A nanobody against the Halolamina regulator TrmB

The target is the sugar-specific transcriptional regulator TrmB from Halolamina, possibly a single domain of it: MSMAHDPRGPSNIEPEVFEALWRLYRSGETDLLDGGVPTPRLARELGRTRKTVYGVLQRLEAQGVVTQVHGAAPENYRARLSWAPVALLNGGEER

The starting binder is a nanobody of 113 residues: QVQLQESGGGLVQAGGSLRLSCAASGNSISSFPTGWYRQAPGKEREFVAAIFRDGDTIYADSVKGRFTISRDNAKNTVYLQMNSLKPEDTAVYYCASLLNQYWGQGTQVTVSS

The two are predicted to dock like this:
């Protein structure tokens, strides 16, 4: 019931996360070594918790529209997984 | 329940133009990011163009400068204006949500040389 009163609504969070991922990925705000956008960066962009954003990303991954990719964190060069929109990996413009 | 219905496909000579329409029912077209994909015989489906909820647009490199995606919220419809068509644009064009939730049935575009 509370979801019907949330101005963002449950149907709005998935497109919100997806569009933010797409924009950040396209702009090059990605990990090194062909990485994607890390969950903390998306959470900060959206003003939402990392847990909430990660849960949404997992649902989108199950739908086949986003995926995790390997890369290196720019701040310490450690390997980590981060997120990319599938459409931009296989036929979209280079970021 | 959201349904997407494409229209506007057909046979056109190279260099010609077509406008595809994608009419939505059951929800506002502006509540989800919408795009066009195409699939030629024997090839994988590929992304063509998208329009986000706020109106921002994205194009595949192969169509940039020739195709324009737009949206009319009052008619609950997304359009793909296709100019300078080439035989390699021949495909079935699908309207879909970028979140893979809703897909149209497809409309055939055939570009003859």
């Amino acid at each position: 019931m509370s979801m019907a009163h949330d101005p963002r609504g449950p149907s709005n969070i998935e497109p919100e996360v997806f569009e933010a991922l797409w924009r950040l990925y396209r702009s090059g705000e990605t990990d090194l070594l062909d990485g994607g956008v890390p969950t903390p960066r998306l959470a900060r962009e959206l003003g939402r918790t990392r847990k909430t954003v990660y849960g949404v990303l997992q649902r989108l991954e199950a739908q086949g529209v986003v995926t995790q990719v390997h890369g290196a964190a720019p701040e310490n060069y450690r390997a980590r997984l981060s997120w990319a929109p599938v459409a931009l990996l296989n036929g979209g413009e280079e970021r | 329940q959201v349904q997407l219905q494409e229209s506007g496909g057909g046979l056109v000579q190279a260099g010609g133009s077509l406008r595809l329409s994608c009419a939505a029912s059951g929800n506002s077209i502006s509540s989800f990011p919408t795009g066009w994909y195409r699939q030629a015989p024997g090839k994988e489906r590929e992304f063509v163009a998208a329009i986000f909820r706020d109106g921002d647009t994205i194009y595949a490199d192969s169509v940039k400068g020739r195709f324009t995606i737009s949206r009319d919220n009052a008619k609950n419809t997304v359009y793909l204006q296709m100019n300078s068509l080439k035989p390699e644009d021949t495909a079935v064009y699908y309207c879909a949500s970028l979140l893979n939730q809703y897909w149209g049935q497809g409309t055939q575009v055939t570009v003859s040389s």

The site is largely helical. The target's Pro15, Phe18 and Trp22 offer a nonpolar surface, bordered by acidic Glu14 and Glu19 and basic Arg23 and Arg26, with Gln63 and Val65 to one side. The nanobody meets it with Pro33 in CDR1, framework Phe47, and several residues of CDR2 and CDR3. Numbering runs sequentially along each chain and follows no antibody scheme.

All structures and changes in binding described here come from computation, not measurement. Each variant is made from, and compared with, the best design so far, called the baseline.

1. Provided P33Y is present, the binder's hold on the target is predicted to loosen greatly. Pro33 in CDR1 rests against the target's Pro15 and Glu19, whereas the tyrosine variant yields no reliable model of the complex. A large ring may not fit where compact proline sits. The baseline is unchanged.

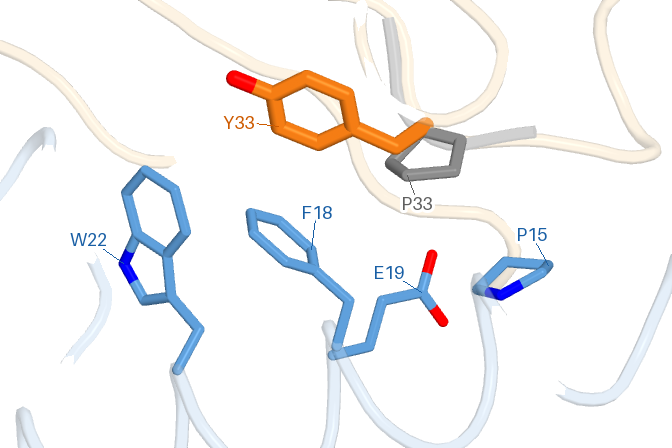
P33Y overlaid on the baseline pose near target Pro15, Phe18, Glu19 and Trp22, with the old side chain gray, the new one orange and target residues blue. These views use one predicted model apiece and draw its polar contacts as dashes; the discussion ignores those that don't recur across predictions.

2. For the N100R variant, the predicted strength of binding shrinks. Asn100 in CDR3 hydrogen-bonds to the backbone of the target's Gln63 and lies against its Val65. Arginine only grazes Gln63, and the binder shifts position, suggesting that a long, charged side chain is awkward here. Asn100 stays.

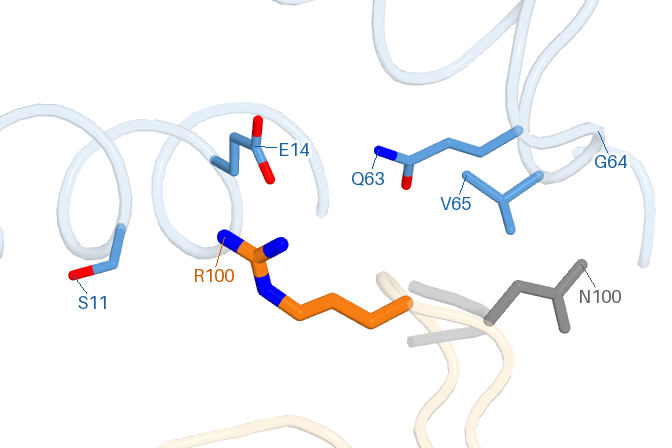
N100R beside target Gln63, Gly64 and Val65.

3. Judged against the baseline, D54P confers sharply diminished predicted binding. Asp54 in CDR2 forms a salt bridge with the target's Arg23. Proline removes the charge and restricts the backbone, and either effect could explain why no dependable pose emerges. The substitution is dropped.

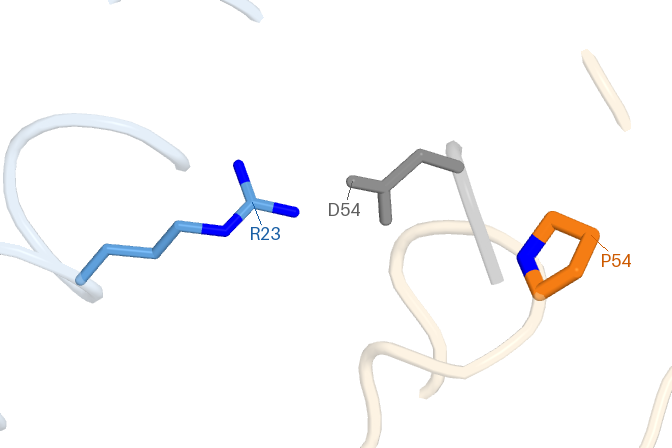
D54P overlaid on the baseline pose near target Arg23.

4. D54S with L99D is expected to weaken binding severely. Serine cannot supply Asp54's salt bridge to the target's Arg23. In CDR3, aspartate replaces a leucine that lies against the target's Glu14, Pro15 and Phe18, bringing negative charge to a partly oily, partly acidic patch. The complex cannot be modelled with confidence, and either substitution may be responsible. Neither is kept.

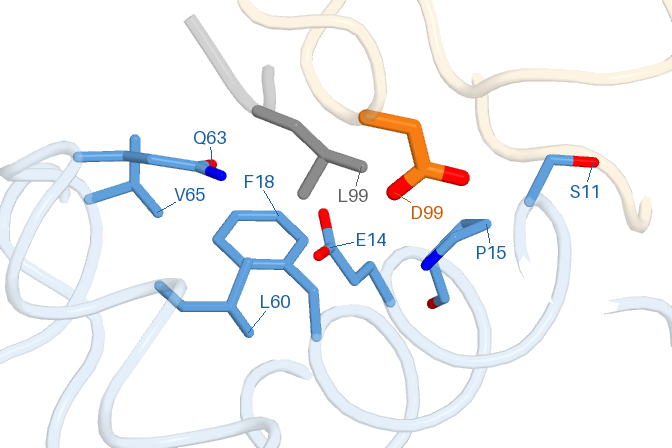
L99D overlaid on the baseline pose near target Glu14, Pro15 and Phe18.

5. Provided P33N and I58V are both present, the modelled hold on the target loosens greatly. Asparagine puts a polar group where Pro33 meets the target's Pro15 and Glu19. Valine shortens Ile58, the CDR2 residue against the target's Trp22 and Arg26. Both could cost packing, but the pose is too uncertain to tell. The baseline stands.

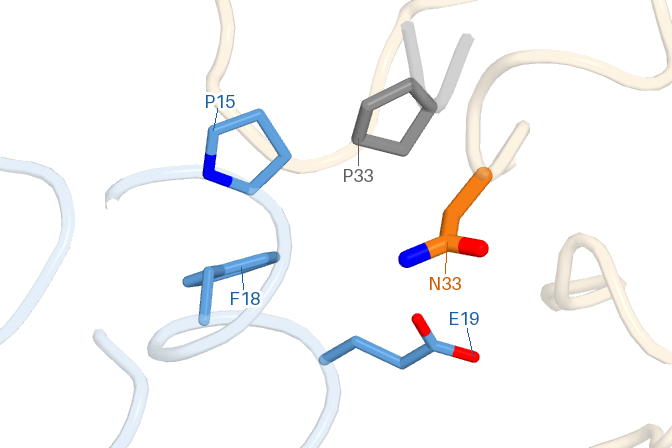
P33N near target Pro15, Phe18 and Glu19.

6. For the F52N variant, the predicted strength of binding falls steeply. Phe52 in CDR2 spans the target's Glu19, Trp22 and Arg23, and an aromatic ring suits both an indole and the aliphatic stems of charged residues. Small, polar asparagine probably cannot cover that surface, and no credible pose is found. Phe52 remains.

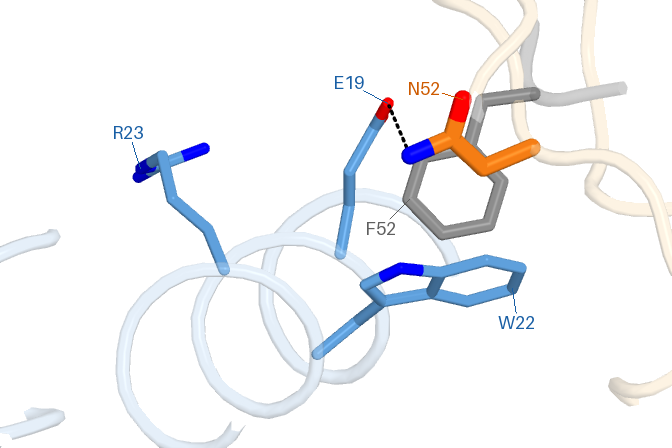
F52N near target Glu19, Trp22 and Arg23.

7. Judged against the baseline, I58M confers improved predicted binding. Isoleucine touches the target's Trp22 and Arg26, while methionine in this model touches only Trp22. The contacts do not explain the gain, although a flexible, sulfur-containing chain may settle better against the indole. Met58 enters the baseline.

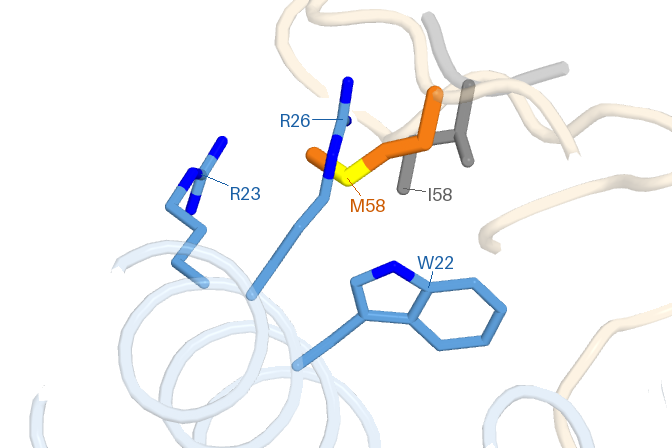
I58M beside target Trp22, Arg23 and Arg26.

8. F52L with D56N is expected to weaken binding greatly. Leucine keeps position 52 nonpolar but offers no flat ring to the target's Trp22. Asparagine keeps the shape of Asp56, also in CDR2, without the charge that pairs with the target's Arg23. No reliable pose results, and the two effects cannot be separated. Both substitutions are discarded.

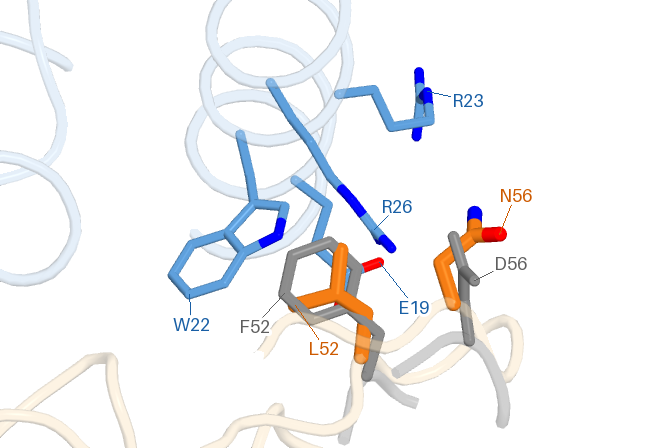
F52L and D56N near target Glu19, Trp22, Arg23 and Arg26.

9. Provided R53D and D56F are present, the binder's hold is predicted to loosen drastically. Arg53 in CDR2 lies against the target's Pro15 and engages its Glu19 through both a salt bridge and a backbone hydrogen bond. Aspartate would set like charges together there, while phenylalanine at 56 forfeits a salt bridge to the target's Arg23. Lost charge pairing plausibly accounts for the absence of a trustworthy pose. The baseline is retained.

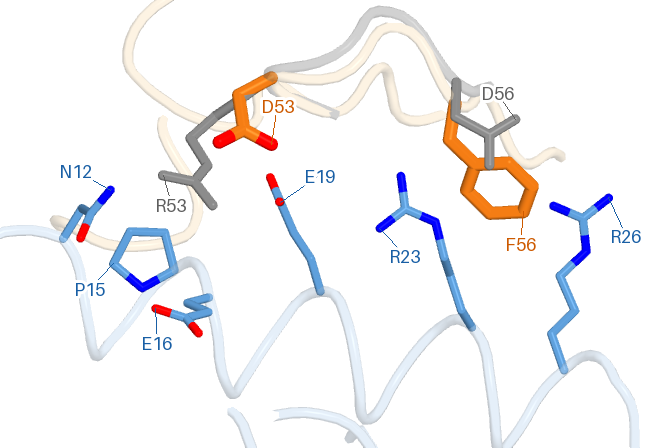
R53D and D56F overlaid on the baseline pose near target Pro15, Glu19, Arg23 and Arg26.

10. For the P33T variant, the computed strength of binding shrinks greatly. In the current baseline Pro33 touches only the target's Glu19, yet threonine leaves the binder without a well-defined placement. Because threonine is small, bulk cannot be the whole explanation at this position, and proline's ring may instead help shape CDR1. Pro33 stays.

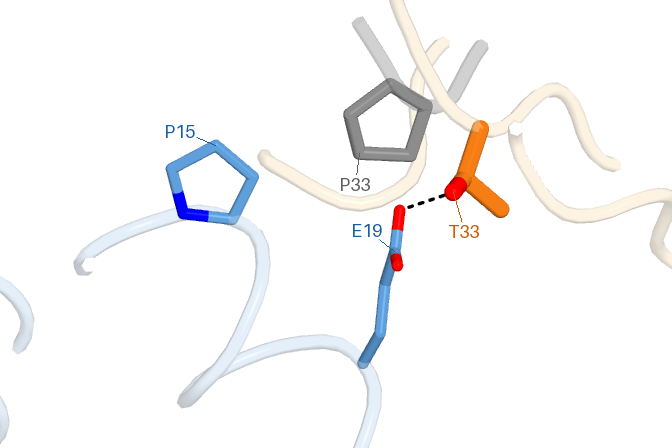
P33T near target Pro15 and Glu19.

11. Judged against the baseline, F52I with T57Y confers much diminished predicted binding. Ile52 still meets the target's Glu19 and Trp22 but no longer reaches Arg23, and the binder's Asp56 loses its salt bridge to that arginine. Thr57 in CDR2 has no stable contact, and tyrosine there only brushes the target's Arg26. Weaker engagement of Arg23 is a likely cause, though neither substitution is tested alone. The pair is rejected.

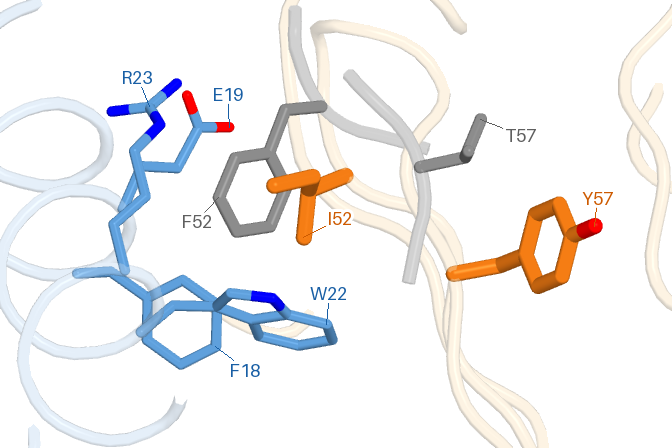
F52I and T57Y with target Phe18, Glu19, Trp22 and Arg23.

12. D56E with L99T is expected to weaken binding markedly. Glu56 preserves the salt bridge to the target's Arg23. Thr99 keeps leucine's contact with the target's Phe18 but loses Glu14 and Pro15, and the binder's Asn100 lets go of the target's Gln63 and Val65. The losses cluster in CDR3, which points toward the smaller, more polar threonine. Neither substitution advances.

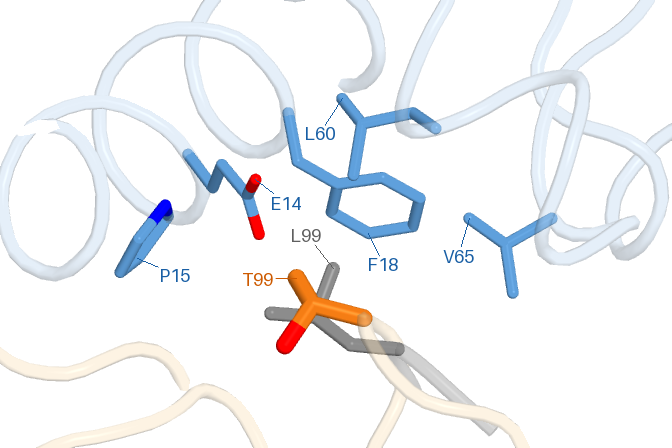
L99T near target Glu14, Pro15, Phe18, Leu60 and Val65.

13. Provided D56E and N100G are both present, the binder's hold is predicted to tighten. Glutamate, one methylene longer than aspartate, now bridges to the target's Arg26 as well as Arg23, and the binder's Lys64 no longer lies close to the like-charged Arg26. Gly100 gives up asparagine's hydrogen bond and only skims the target's Gln63 and Val65, so that bond appears dispensable. Better electrostatics or a freer CDR3 could underlie the gain. Both substitutions join the baseline.

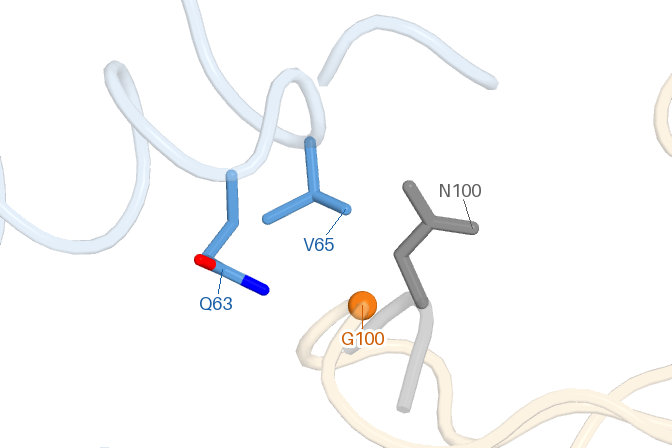
N100G beside target Gln63 and Val65.

14. For the M58Y variant, the predicted strength of binding grows. Met58 by now touches the target's Trp22 and Arg26, and tyrosine keeps both contacts while adding a hydrogen bond to Arg23. A ring bearing a hydroxyl seems well matched to this aromatic and basic patch. The backbone of the binder's Tyr59 also gains a hydrogen bond to the target's Glu93, although binder Asp61 comes near like-charged target Glu94. Tyr58 is carried forward.

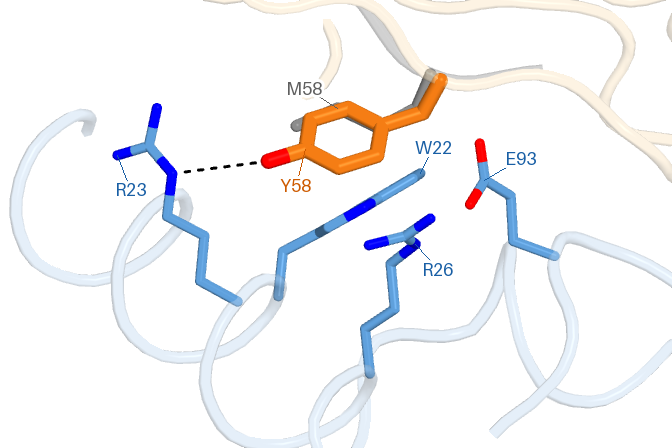
M58Y with target Trp22, Arg23, Arg26 and Glu93.

15. Judged against the baseline, L98R with L99F confers greatly diminished predicted binding. In CDR3, Arg98 trades leucine's contact with the target's Phe18 for a salt bridge to Glu14. Phe99 retains the target's Glu14, Pro15, Phe18 and Leu60 and adds Val65. The binder's Tyr37 and Phe47 pick up target Ala87 and Leu88, respectively, and its Tyr59 switches its backbone hydrogen bond from target Glu93 to Arg26. These added contacts do not explain the decline, but placing a charge where leucine covered Phe18 may be costly. Both leucines stay.

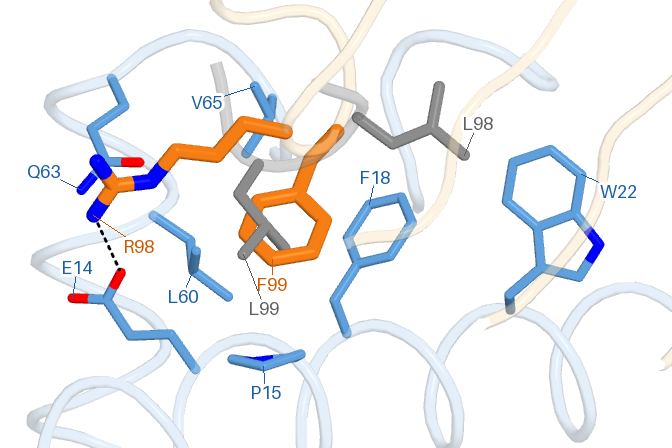
L98R and L99F near target Glu14, Pro15, Phe18, Leu60 and Val65.

16. L98F is expected to weaken binding. Phenylalanine, like leucine, lies against the target's Phe18. The binder's Pro33, Tyr37 and Gln101 gain contacts with target Phe18, Ala87 and Gln63, respectively, and binder Asp61 is no longer close to target Glu94. These changes look favorable and leave the outcome unexplained, though leucine may simply fit the space better. The baseline holds.

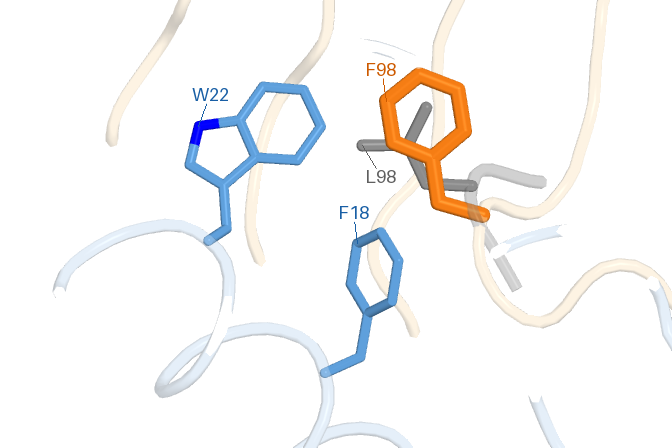
L98F beside target Phe18 and Trp22.

17. Provided F52E is present, the modelled hold on the target loosens greatly. Phe52 covers the target's Glu19, Trp22 and Arg23. Glutamate could in principle pair with the arginine, but it lacks the ring and brings negative charge near Glu19, and no convincing pose emerges. Every replacement tried here removes the aromatic ring, which is probably the common fault. Phe52 is kept.

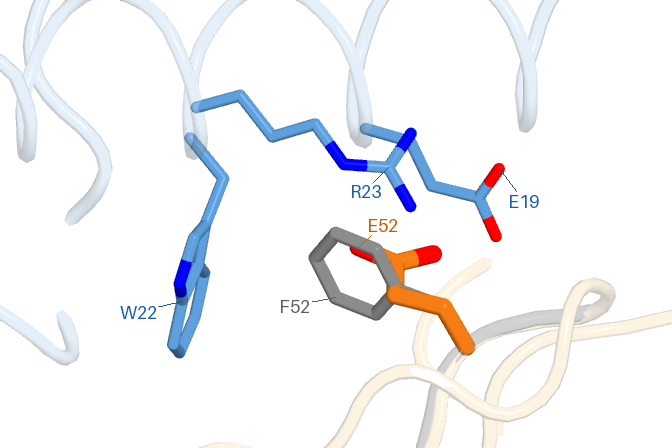
F52E overlaid on the baseline pose near target Glu19, Trp22 and Arg23.

The best design is variant 14, which differs from the start by D56E, I58Y and N100G. Its interface is modelled with confidence, and it is predicted to bind far better than the starting nanobody.

Its sequence is: QVQLQESGGGLVQAGGSLRLSCAASGNSISSFPTGWYRQAPGKEREFVAAIFRDGETYYADSVKGRFTISRDNAKNTVYLQMNSLKPEDTAVYYCASLLGQYWGQGTQVTVSS

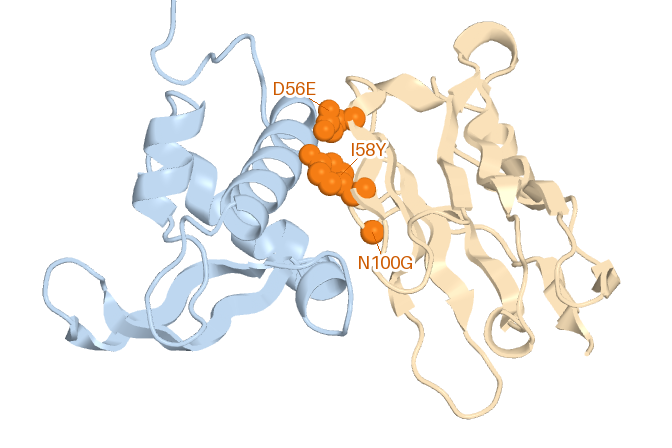
The final complex, with the target pale blue, the binder pale orange and side chains that differ from the start as orange spheres.

The predictions favor a binder that covers the target's Phe18 and Trp22 with nonpolar side chains and complements the surrounding charges. Binder Phe47, Phe52 and Tyr58 gather around Trp22, with an aromatic ring preferred at 52 and a hydrogen-bonding ring at 58. Leucines at 98 and 99 suit Phe18, and proline is preferred at 33. Basic Arg53 pairs with the target's Glu19 and acidic Asp54 with its Arg23. Glutamate at 56 and glycine at 100 are favored as a pair, although the Glu56 salt bridges are not evident in the final model.

The predictions disfavor replacing Pro33 or Phe52, putting arginine at 100 or enlarging Leu98. Removing the CDR2 charges or making position 99 polar also fares poorly, though most of that evidence comes from paired substitutions. Extra contacts alone do not ensure stronger predicted binding.